# Fitting an antibody to a helix and strand of dynein light chain

This site on dynein light chain poses a mixed chemical problem: a helix sets greasy patches among charged side chains, while a neighbouring strand and loop offer polar backbone. An antibody Fv must cover the grease while accommodating the polar groups. All structures and binding effects here are computed, not measured.

Target: MGSSTDRTVTVKSVDMSQEMQSDALEITNRAVEQFTMEKDIAAQIKREFDKKFQPTWHCIVGKSFGSYVTHETRHFIYFYIGNLAVLLFKSG

Starting antibody: VH: QVQLQQSGPDVVRPGVSVKISCKGSGYIFNKLNVHWVKQSHAKSLEWIGVILTAKDEIKYNQKFKGKAAITVDKSSSTAYLELARLTSEDSAIYYCASIYGYSAMEYWGQGTSVTVSS VL: DIVLTQSPATLSVTPGDSVSLSCRASQTVELMLHWYQQKSHESPRLLIKYALKLASGIPSRFSGSGSGTDFTLSINSVETEDFGMYFCQQNYDSPLTFGAGTKLELK

Predicted structure:
């Protein structure tokens, strides 16, 4: 039985333009297709965002974590892809 | 420039199998996710499955389990779709494709026509 | 499976017209909706990715909008080269699915 729920995306909290959100979804979807390790997924997302939207971005990927961060206005998204939580924000 | 080149058309009898190839050129194949899509004579598009070459992972549309087998030969940069026990309902054009890509991975092969004649 | 319903099935237009093609999903796909063009005897060509982003090399007269369940592909001032089939496709959940297509044809 193939599981279709591994790729379900749920945005939990966002302060980010819709176009930037679409970039976050595209980059994350590609990263999870290319990498298995959570640290490699996070590194890829961060690198792509730094390149496209200027430093300094931070990205955390995991199944369960607490977070409390300060971010630049309009530069924050927290979402799930399957059971992986992704926190992506700019603060520098 | 990256290209996906598919094997030529097949006309086959019912009950046999066919194997369609999709050869990539001009890039590192191990980073490519290769999708297979069926387009029937009604022009509808159906996703068959994908091979995630970096992970060596294959995912199938449940509808095609038992009909389709997806494989890859990384050394030749070639993905394969094998269709088993063909019937007239399998007559279609089969495409390999990257559904979307970053920085040039947005390619569709030219399609392979499979005709199952009675 | 997520069903994508495209309307209209056929759209007959004159070059220069502006048109909108609809794709409706049976459940939310958020922004994970993509648009393809397929001209006669050709492979599909990616137009719009993630509902909003124009793919590389696609003319700016094409645009996408929507999120969730209702999506639109817009063509501002149709050109003769734009006639053909248009498909939407979701990759929010497996299996990946396509709409049945809208045929854009000369009036």
């Amino acid at each position: 039985m193939g599981s279709s729920t591994d790729r379900t995306v749920t945005v939990k909290s966002v302060d980010m333009s819709q176009e930037m959100q679409s970039d976050a979804l595209e980059i994350t979807n590609r990263a999870v297709e290319q990498f298995t390790m959570e640290k490699d997924i996070a590194a890829q997302i961060k690198r792509e965002f730094d390149k496209k939207f200027q430093p300094t971005w931070h990205c955390i990927v995991g199944k369960s974590f607490g977070s409390y961060v300060t971010h630049e206005t309009r530069h924050f998204i927290y979402f799930y892809i399957g059971n992986l939580a992704v926190l992506l924000f700019k603060s520098g | 420039q990256v290209q996906l080149q598919q094997s030529g058309p097949d006309v086959v009898r019912p009950g046999v199998s066919v194997k369609i190839s999709c050869k990539g050129s001009g890039y590192i194949f191990n980073k490519l996710n290769v999708h297979w899509v069926k387009q029937s004579h009604a022009k509808s598009l159906e996703w068959i499955g994908v091979i995630l070459t970096a992970k060596d992972e294959i995912k199938y549309n449940q509808k095609f389990k038992g009909k389709a087998a997806i494989t890859v030969d990384k050394s030749s940069s070639t993905a394969y779709l094998e269709l088993a026990r063909l019937t007239s309902e399998d007559s279609a054009i089969y495409y390999c494709a990257s559904i979307y890509g970053y920085s040039a991975m947005e390619y569709w092969g030219q399609g392979t026509s499979v005709t199952v004649s009675s | 499976d997520i069903v994508l319903t495209q309307s209209p099935a056929t759209l007959s237009v004159t070059p220069g017209d502006s048109v909108s093609l609809s794709c409706r999903a049976s459940q939310t796909v958020e922004l994970m909706l993509h648009w393809y063009q397929q001209k006669s005897h050709e492979s599909p060509r990616l137009l719009i990715k993630y509902a909003l982003k124009l793919a590389s090399g696609i003319p700016s007269r094409f645009s996408g909008s929507g999120s969730g369940t209702d999506f639109t592909l817009s063509i501002n001032s149709v050109e003769t080269e734009d006639f053909g089939m248009y498909f939407c496709q979701q990759n929010y959940d497996s299996p990946l699915t396509f709409g049945a297509g809208t045929k854009l044809e000369l009036k």

Heavy and light always mean the antibody's chains, each numbered sequentially. Every step mutates the reference, the best design so far.

## Light CDR3 and the helix face

Q: Light D93 only grazes target T8. Is D to P at position 93 tolerated without loss of predicted affinity?

A: Yes, predicted affinity is about unchanged, and the reference stays. Proline also just grazes T8, suggesting the acid contributes little.

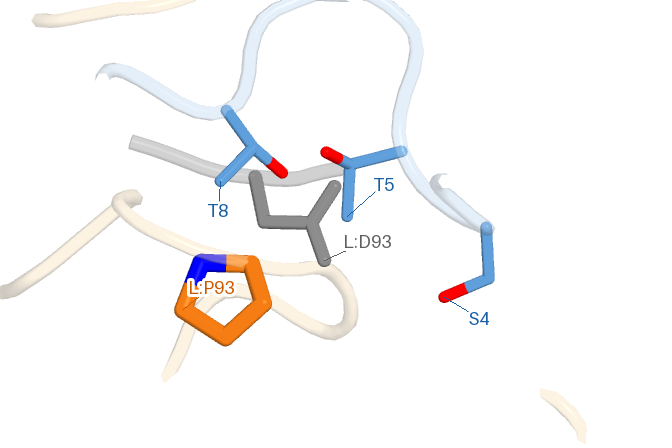
Light D to P at position 93 near target S4, T5 and T8, with the old side chain gray, the new orange and target residues blue. Dashes in these pictures mark polar contacts in a single prediction; only those that persist from model to model count as bonds in the text.

Q: Heavy Y102 has no steady contact, while light Y50 rests on target L25 and E26. True or false: heavy Y to M at position 102 with light Y to I at position 50 strengthens predicted binding.

A: False; predicted binding weakens, and no reliable pose emerges. Losing the ring over the helix may matter, but neither mutation is isolated.

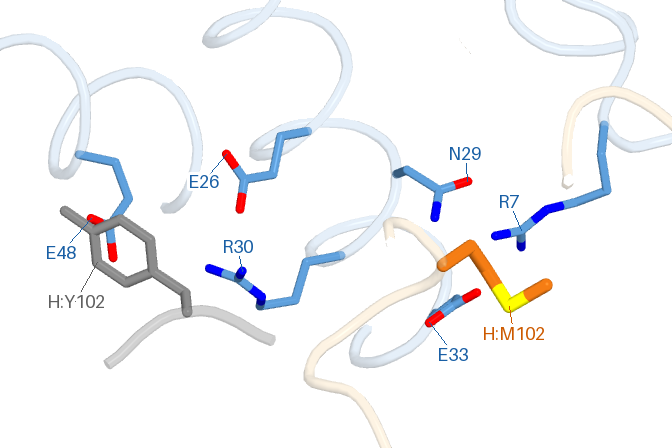
Heavy Y to M at position 102, overlaid on the reference pose, near target N29, R30 and E33.

Q: Heavy K31 makes no lasting contact, and light L31 lies against target Q21 and L25. Say whether heavy K to R at position 31 with light L to F at position 31 raises predicted binding.

A: It doesn't; it lowers it, leaving the pose uncertain. Phenylalanine may crowd the helix, though arginine could share the blame.

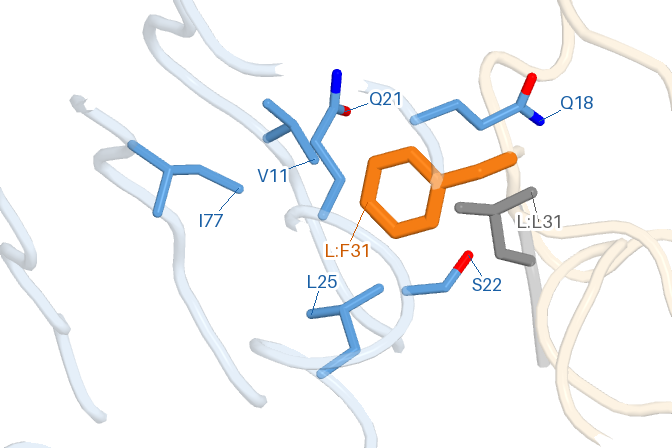
Light L to F at position 31 near target Q21, S22 and L25.

Q: Heavy N33 brushes target E33, and heavy Y102 has no steady partner. Rate heavy N to H at position 33 with Y to Q at position 102: helps, hurts, or neutral?

A: Hurts, in the prediction, with no dependable pose. Both replacements of Y102 accompany losses, but neither comes alone, and the contacts offer no explanation.

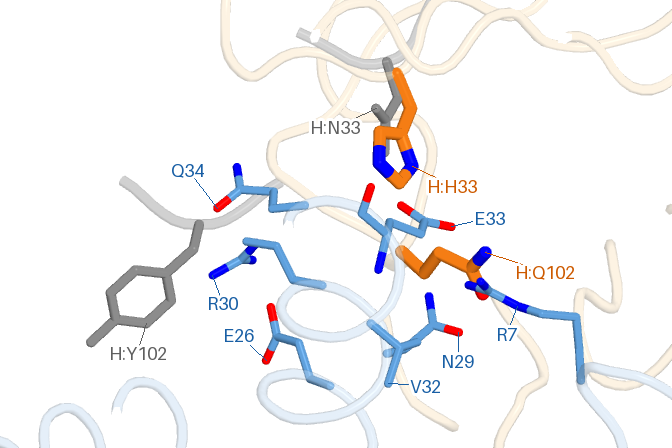
Heavy N to H at position 33 and Y to Q at position 102, overlaid on the reference pose, near target R30 and E33.

Q: Light L31 covers target Q21 and L25. Would you expect L to V at position 31 to destabilise the complex?

A: Yes, the complex is predicted to be less stable, and its pose is unsettled. Valine may be too short to reach the same patch.

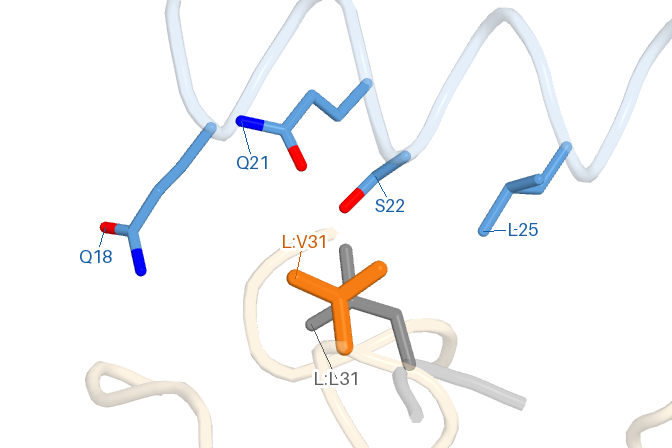
Light L to V at position 31 near target Q21 and L25.

Q: At that same contact with target Q21 and L25, is light L to K at position 31 tolerated without loss of predicted affinity?

A: No, predicted affinity drops, without a trustworthy pose. Lysine brings charge to a greasy contact. Alongside valine and phenylalanine, this suggests that both leucine's shape and its nonpolar character matter.

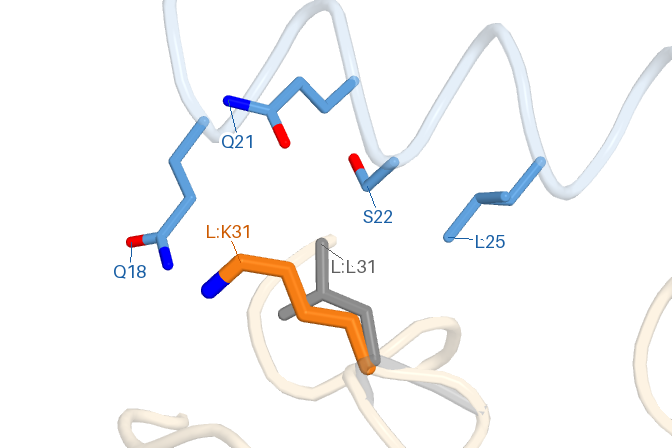
Light L to K at position 31, overlaid on the reference pose, near target Q21 and L25.

Q: Light L52 leans on target Q18. True or false: L to S at position 52 strengthens predicted binding.

A: False; predicted binding gets weaker and the placement becomes doubtful. Small, polar serine probably cannot cover the glutamine as leucine does.

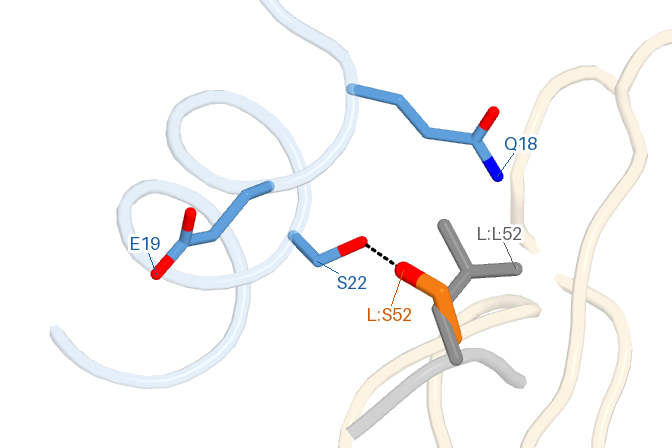
Light L to S at position 52 near target Q18, E19 and S22.

## The heavy chain's edge

Q: Heavy A54 has no regular target contact. Say whether A to D at position 54 raises predicted binding.

A: It doesn't; predicted binding falls, with no clear pose. Repulsion from nearby target E33 is conceivable, but no contact demonstrates it.

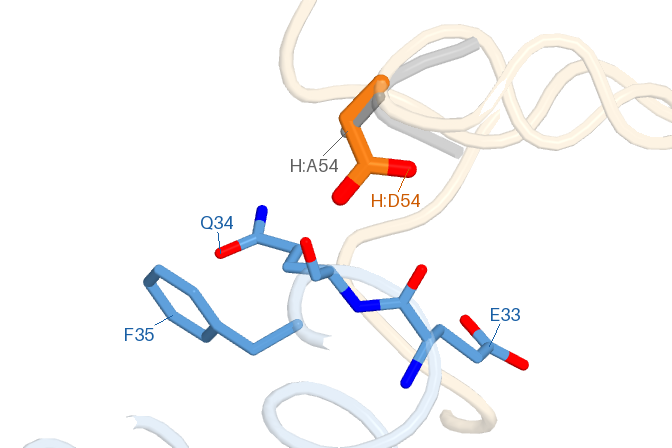
Heavy A to D at position 54, overlaid on the reference pose, near target E33, Q34 and F35.

Q: Heavy K31 lacks a steady partner, and heavy K55 skims target V32 and E33. Rate K to T at position 31 with K to W at position 55: helps, hurts, or neutral?

A: Hurts, by computation, and the pose is unreliable. Both mutations remove positive charge, perhaps unhelpful against an acidic helix, but their effects are entangled.

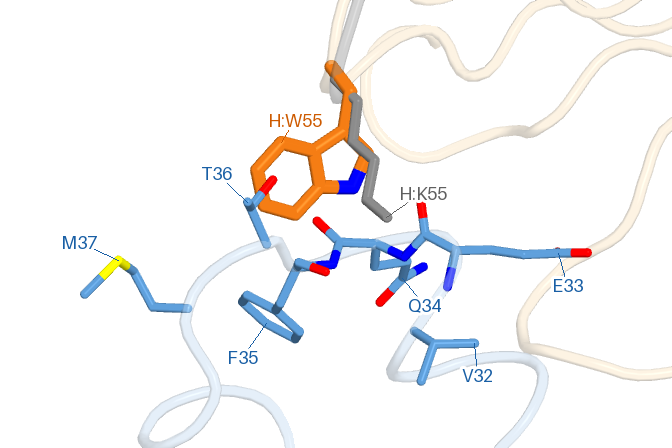
Heavy K to W at position 55, overlaid on the reference pose, near target V32, E33 and Q34.

Q: Heavy K55, again, only skims target V32 and E33. Would you expect K to W at position 55 alone to destabilise the complex?

A: Yes, modelled stability falls, again without a convincing pose. This mutation could therefore explain the previous step, through added bulk or lost charge.

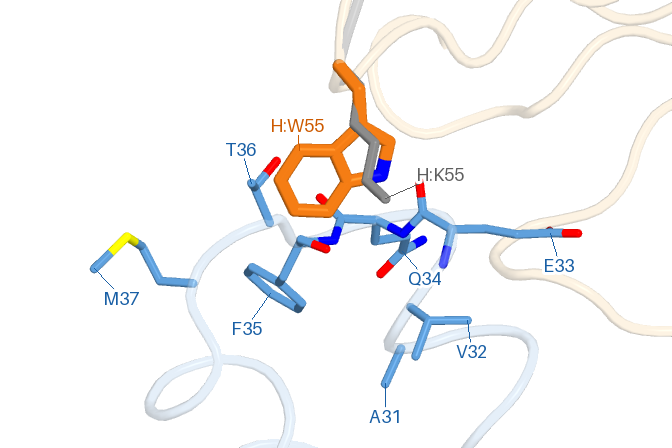
Heavy K to W at position 55 alone, overlaid on the reference pose, near target V32, E33 and F35.

## Light CDR3 and CDR2 along the strand and helix

Q: Light Y92 makes only glancing contact with target R7, T8 and V9. Is Y to N at position 92 tolerated without loss of predicted affinity?

A: Yes, and predicted affinity improves greatly, making this the reference. N92 nestles against T8 and V9, hydrogen bonding to T8 through backbone and to V9's backbone. Heavy Y102 also gains contact with target E33. A short amide probably suits the strand's polar backbone better than a bulky ring.

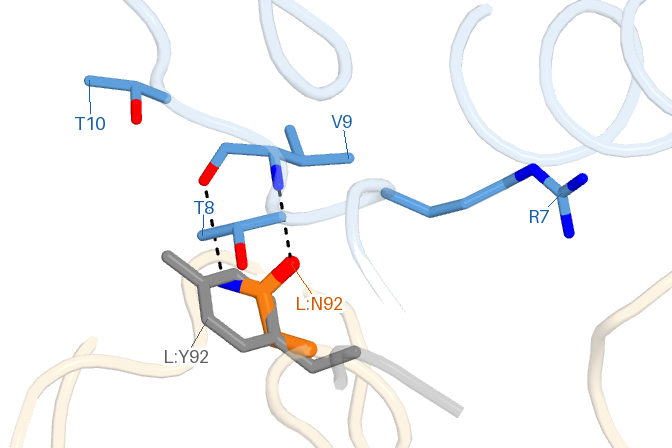
Light Y to N at position 92 near target R7, T8 and V9.

Q: Light N92 bonds to target T8 and V9, while light D93 grazes T8. True or false: N to Y at position 92 with D to S at position 93 strengthens predicted binding.

A: False; predicted binding gets far weaker. The pose shifts, Y92 lies on target R7, and S93 brushes D6 and R7. Given the previous step, losing asparagine's hydrogen bonds is the likely cause.

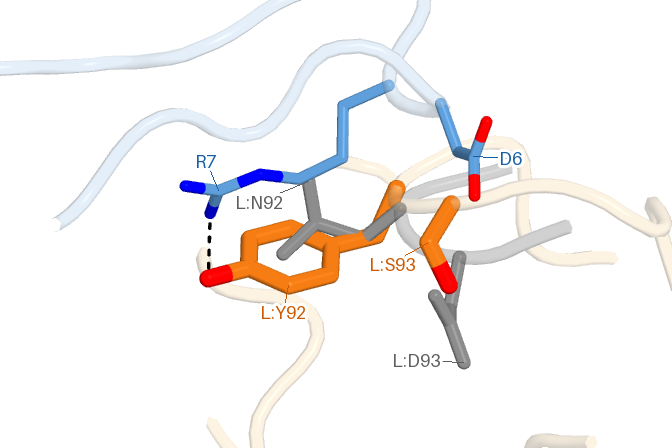
Light N to Y at position 92 and D to S at position 93 near target D6 and R7, with the reference overlaid on the new pose.

Q: Light K53 touches target S22 and forms salt bridges with D23 and E26, but sits near target K52. Light D93 grazes T8. Say whether K to L at position 53 with D to I at position 93 raises predicted binding.

A: It does, and both mutations enter the reference. L53 covers target S22, D23 and E26, while I93 just reaches S4 and T8. Light Y50 gains hydrogen bonds to S22 and N29. Relieved repulsion may outweigh the lost salt bridges, though the credit cannot be divided.

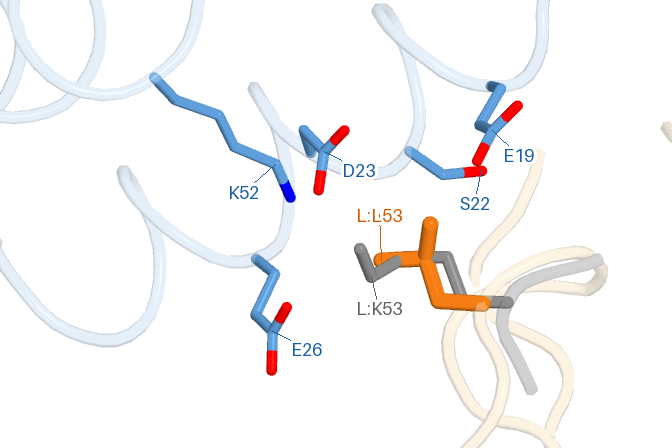
Light K to L at position 53 near target S22, D23, E26 and K52.

Q: Light K49 forms a salt bridge with target E26, and light N92 bonds to T8 and V9. Rate K to H at position 49 with N to P at position 92: helps, hurts, or neutral?

A: Hurts, and the predicted loss is large. H49 touches E26 without the salt bridge, P92 contacts R7 instead of the strand, and light E30 loses target V11. Proline has no N–H to donate, but either mutation could be costly.

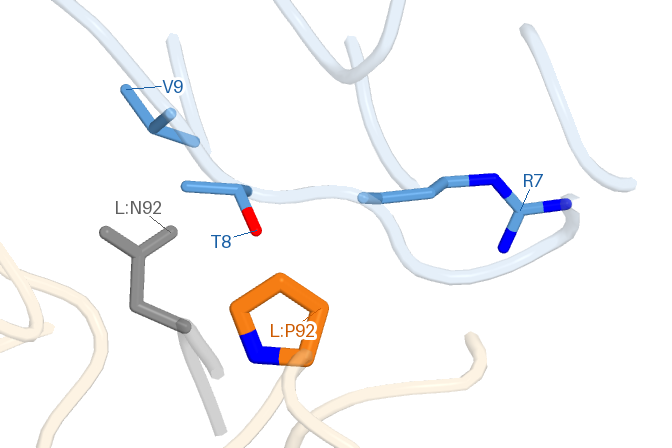
Light N to P at position 92 near target R7, T8 and V9.

Q: Light Y50 covers target S22, L25 and E26 and hydrogen bonds to S22 and N29. Light S94 brushes S3 and S4. Would you expect Y to L at position 50 with S to F at position 94 to destabilise the complex?

A: Yes, the modelled complex is less stable. L50 loses L25 and N29, and heavy N33 loses a hydrogen bond to target E33. F94 gains a backbone bond with S3 and packing on S4 and T5, apparently too little to compensate.

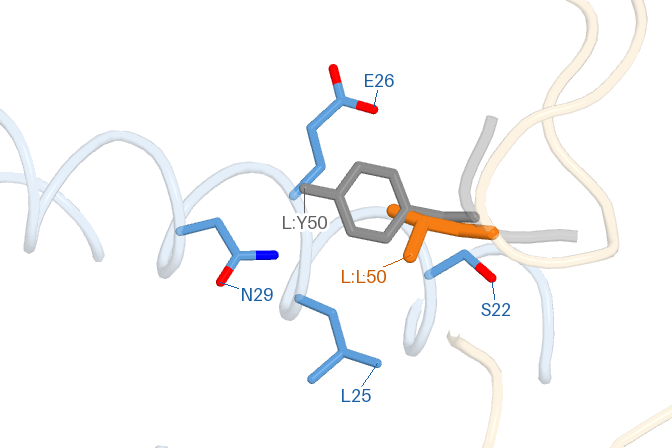
Light Y to L at position 50 near target S22, L25, E26 and N29.

Q: Light Y50 still spans target S22, L25, E26 and N29, and light I93 grazes S4 and T8. Is Y to F at position 50 with I to Y at position 93 tolerated without loss of predicted affinity?

A: Yes, and predicted affinity even improves, so both mutations are kept. F50 gives up the N29 bond but retains L25, suggesting the ring matters more than the hydroxyl. Y93 spreads over target G2, S3, S4 and T8, and light D1 and I2 meet the target's N-terminus. Either mutation could drive the gain.

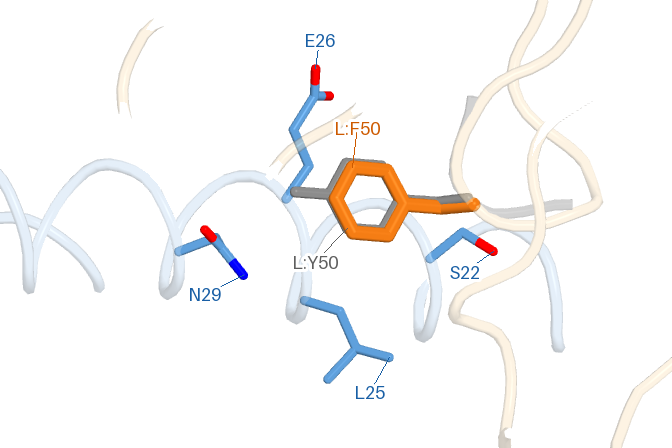
Light Y to F at position 50 near target S22, L25, E26 and N29.

## The whole interface

The best design carries light F50, L53, N92 and Y93, and is predicted to bind far better than the start, in a confident pose.

Final antibody: VH: QVQLQQSGPDVVRPGVSVKISCKGSGYIFNKLNVHWVKQSHAKSLEWIGVILTAKDEIKYNQKFKGKAAITVDKSSSTAYLELARLTSEDSAIYYCASIYGYSAMEYWGQGTSVTVSS VL: DIVLTQSPATLSVTPGDSVSLSCRASQTVELMLHWYQQKSHESPRLLIKFALLLASGIPSRFSGSGSGTDFTLSINSVETEDFGMYFCQQNNYSPLTFGAGTKLELK

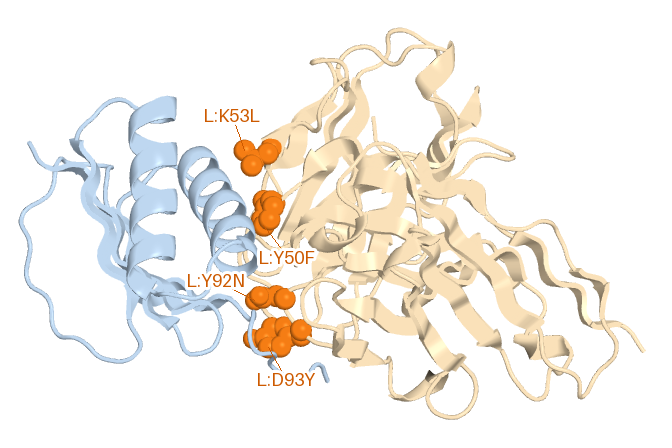
The final complex, with the target pale blue, the antibody pale orange and changed side chains as orange spheres.

The predictions favor an interface carried mainly by the light chain. The clearest preference is a small amide at light 92, bonding to the target's strand. On the helix, they favor leucine at light 31 and 52, an aromatic ring at light 50 over target L25, and light K49 paired with target E26. Light L53 and Y93 also fit, though each arrives with another mutation.

They argue against tyrosine or proline at light 92, an aliphatic residue at light 50, a smaller, bulkier or charged residue at light 31, and serine at light 52. On the heavy chain, aspartate at 54 and tryptophan at 55 are disfavored despite the sparse contacts there.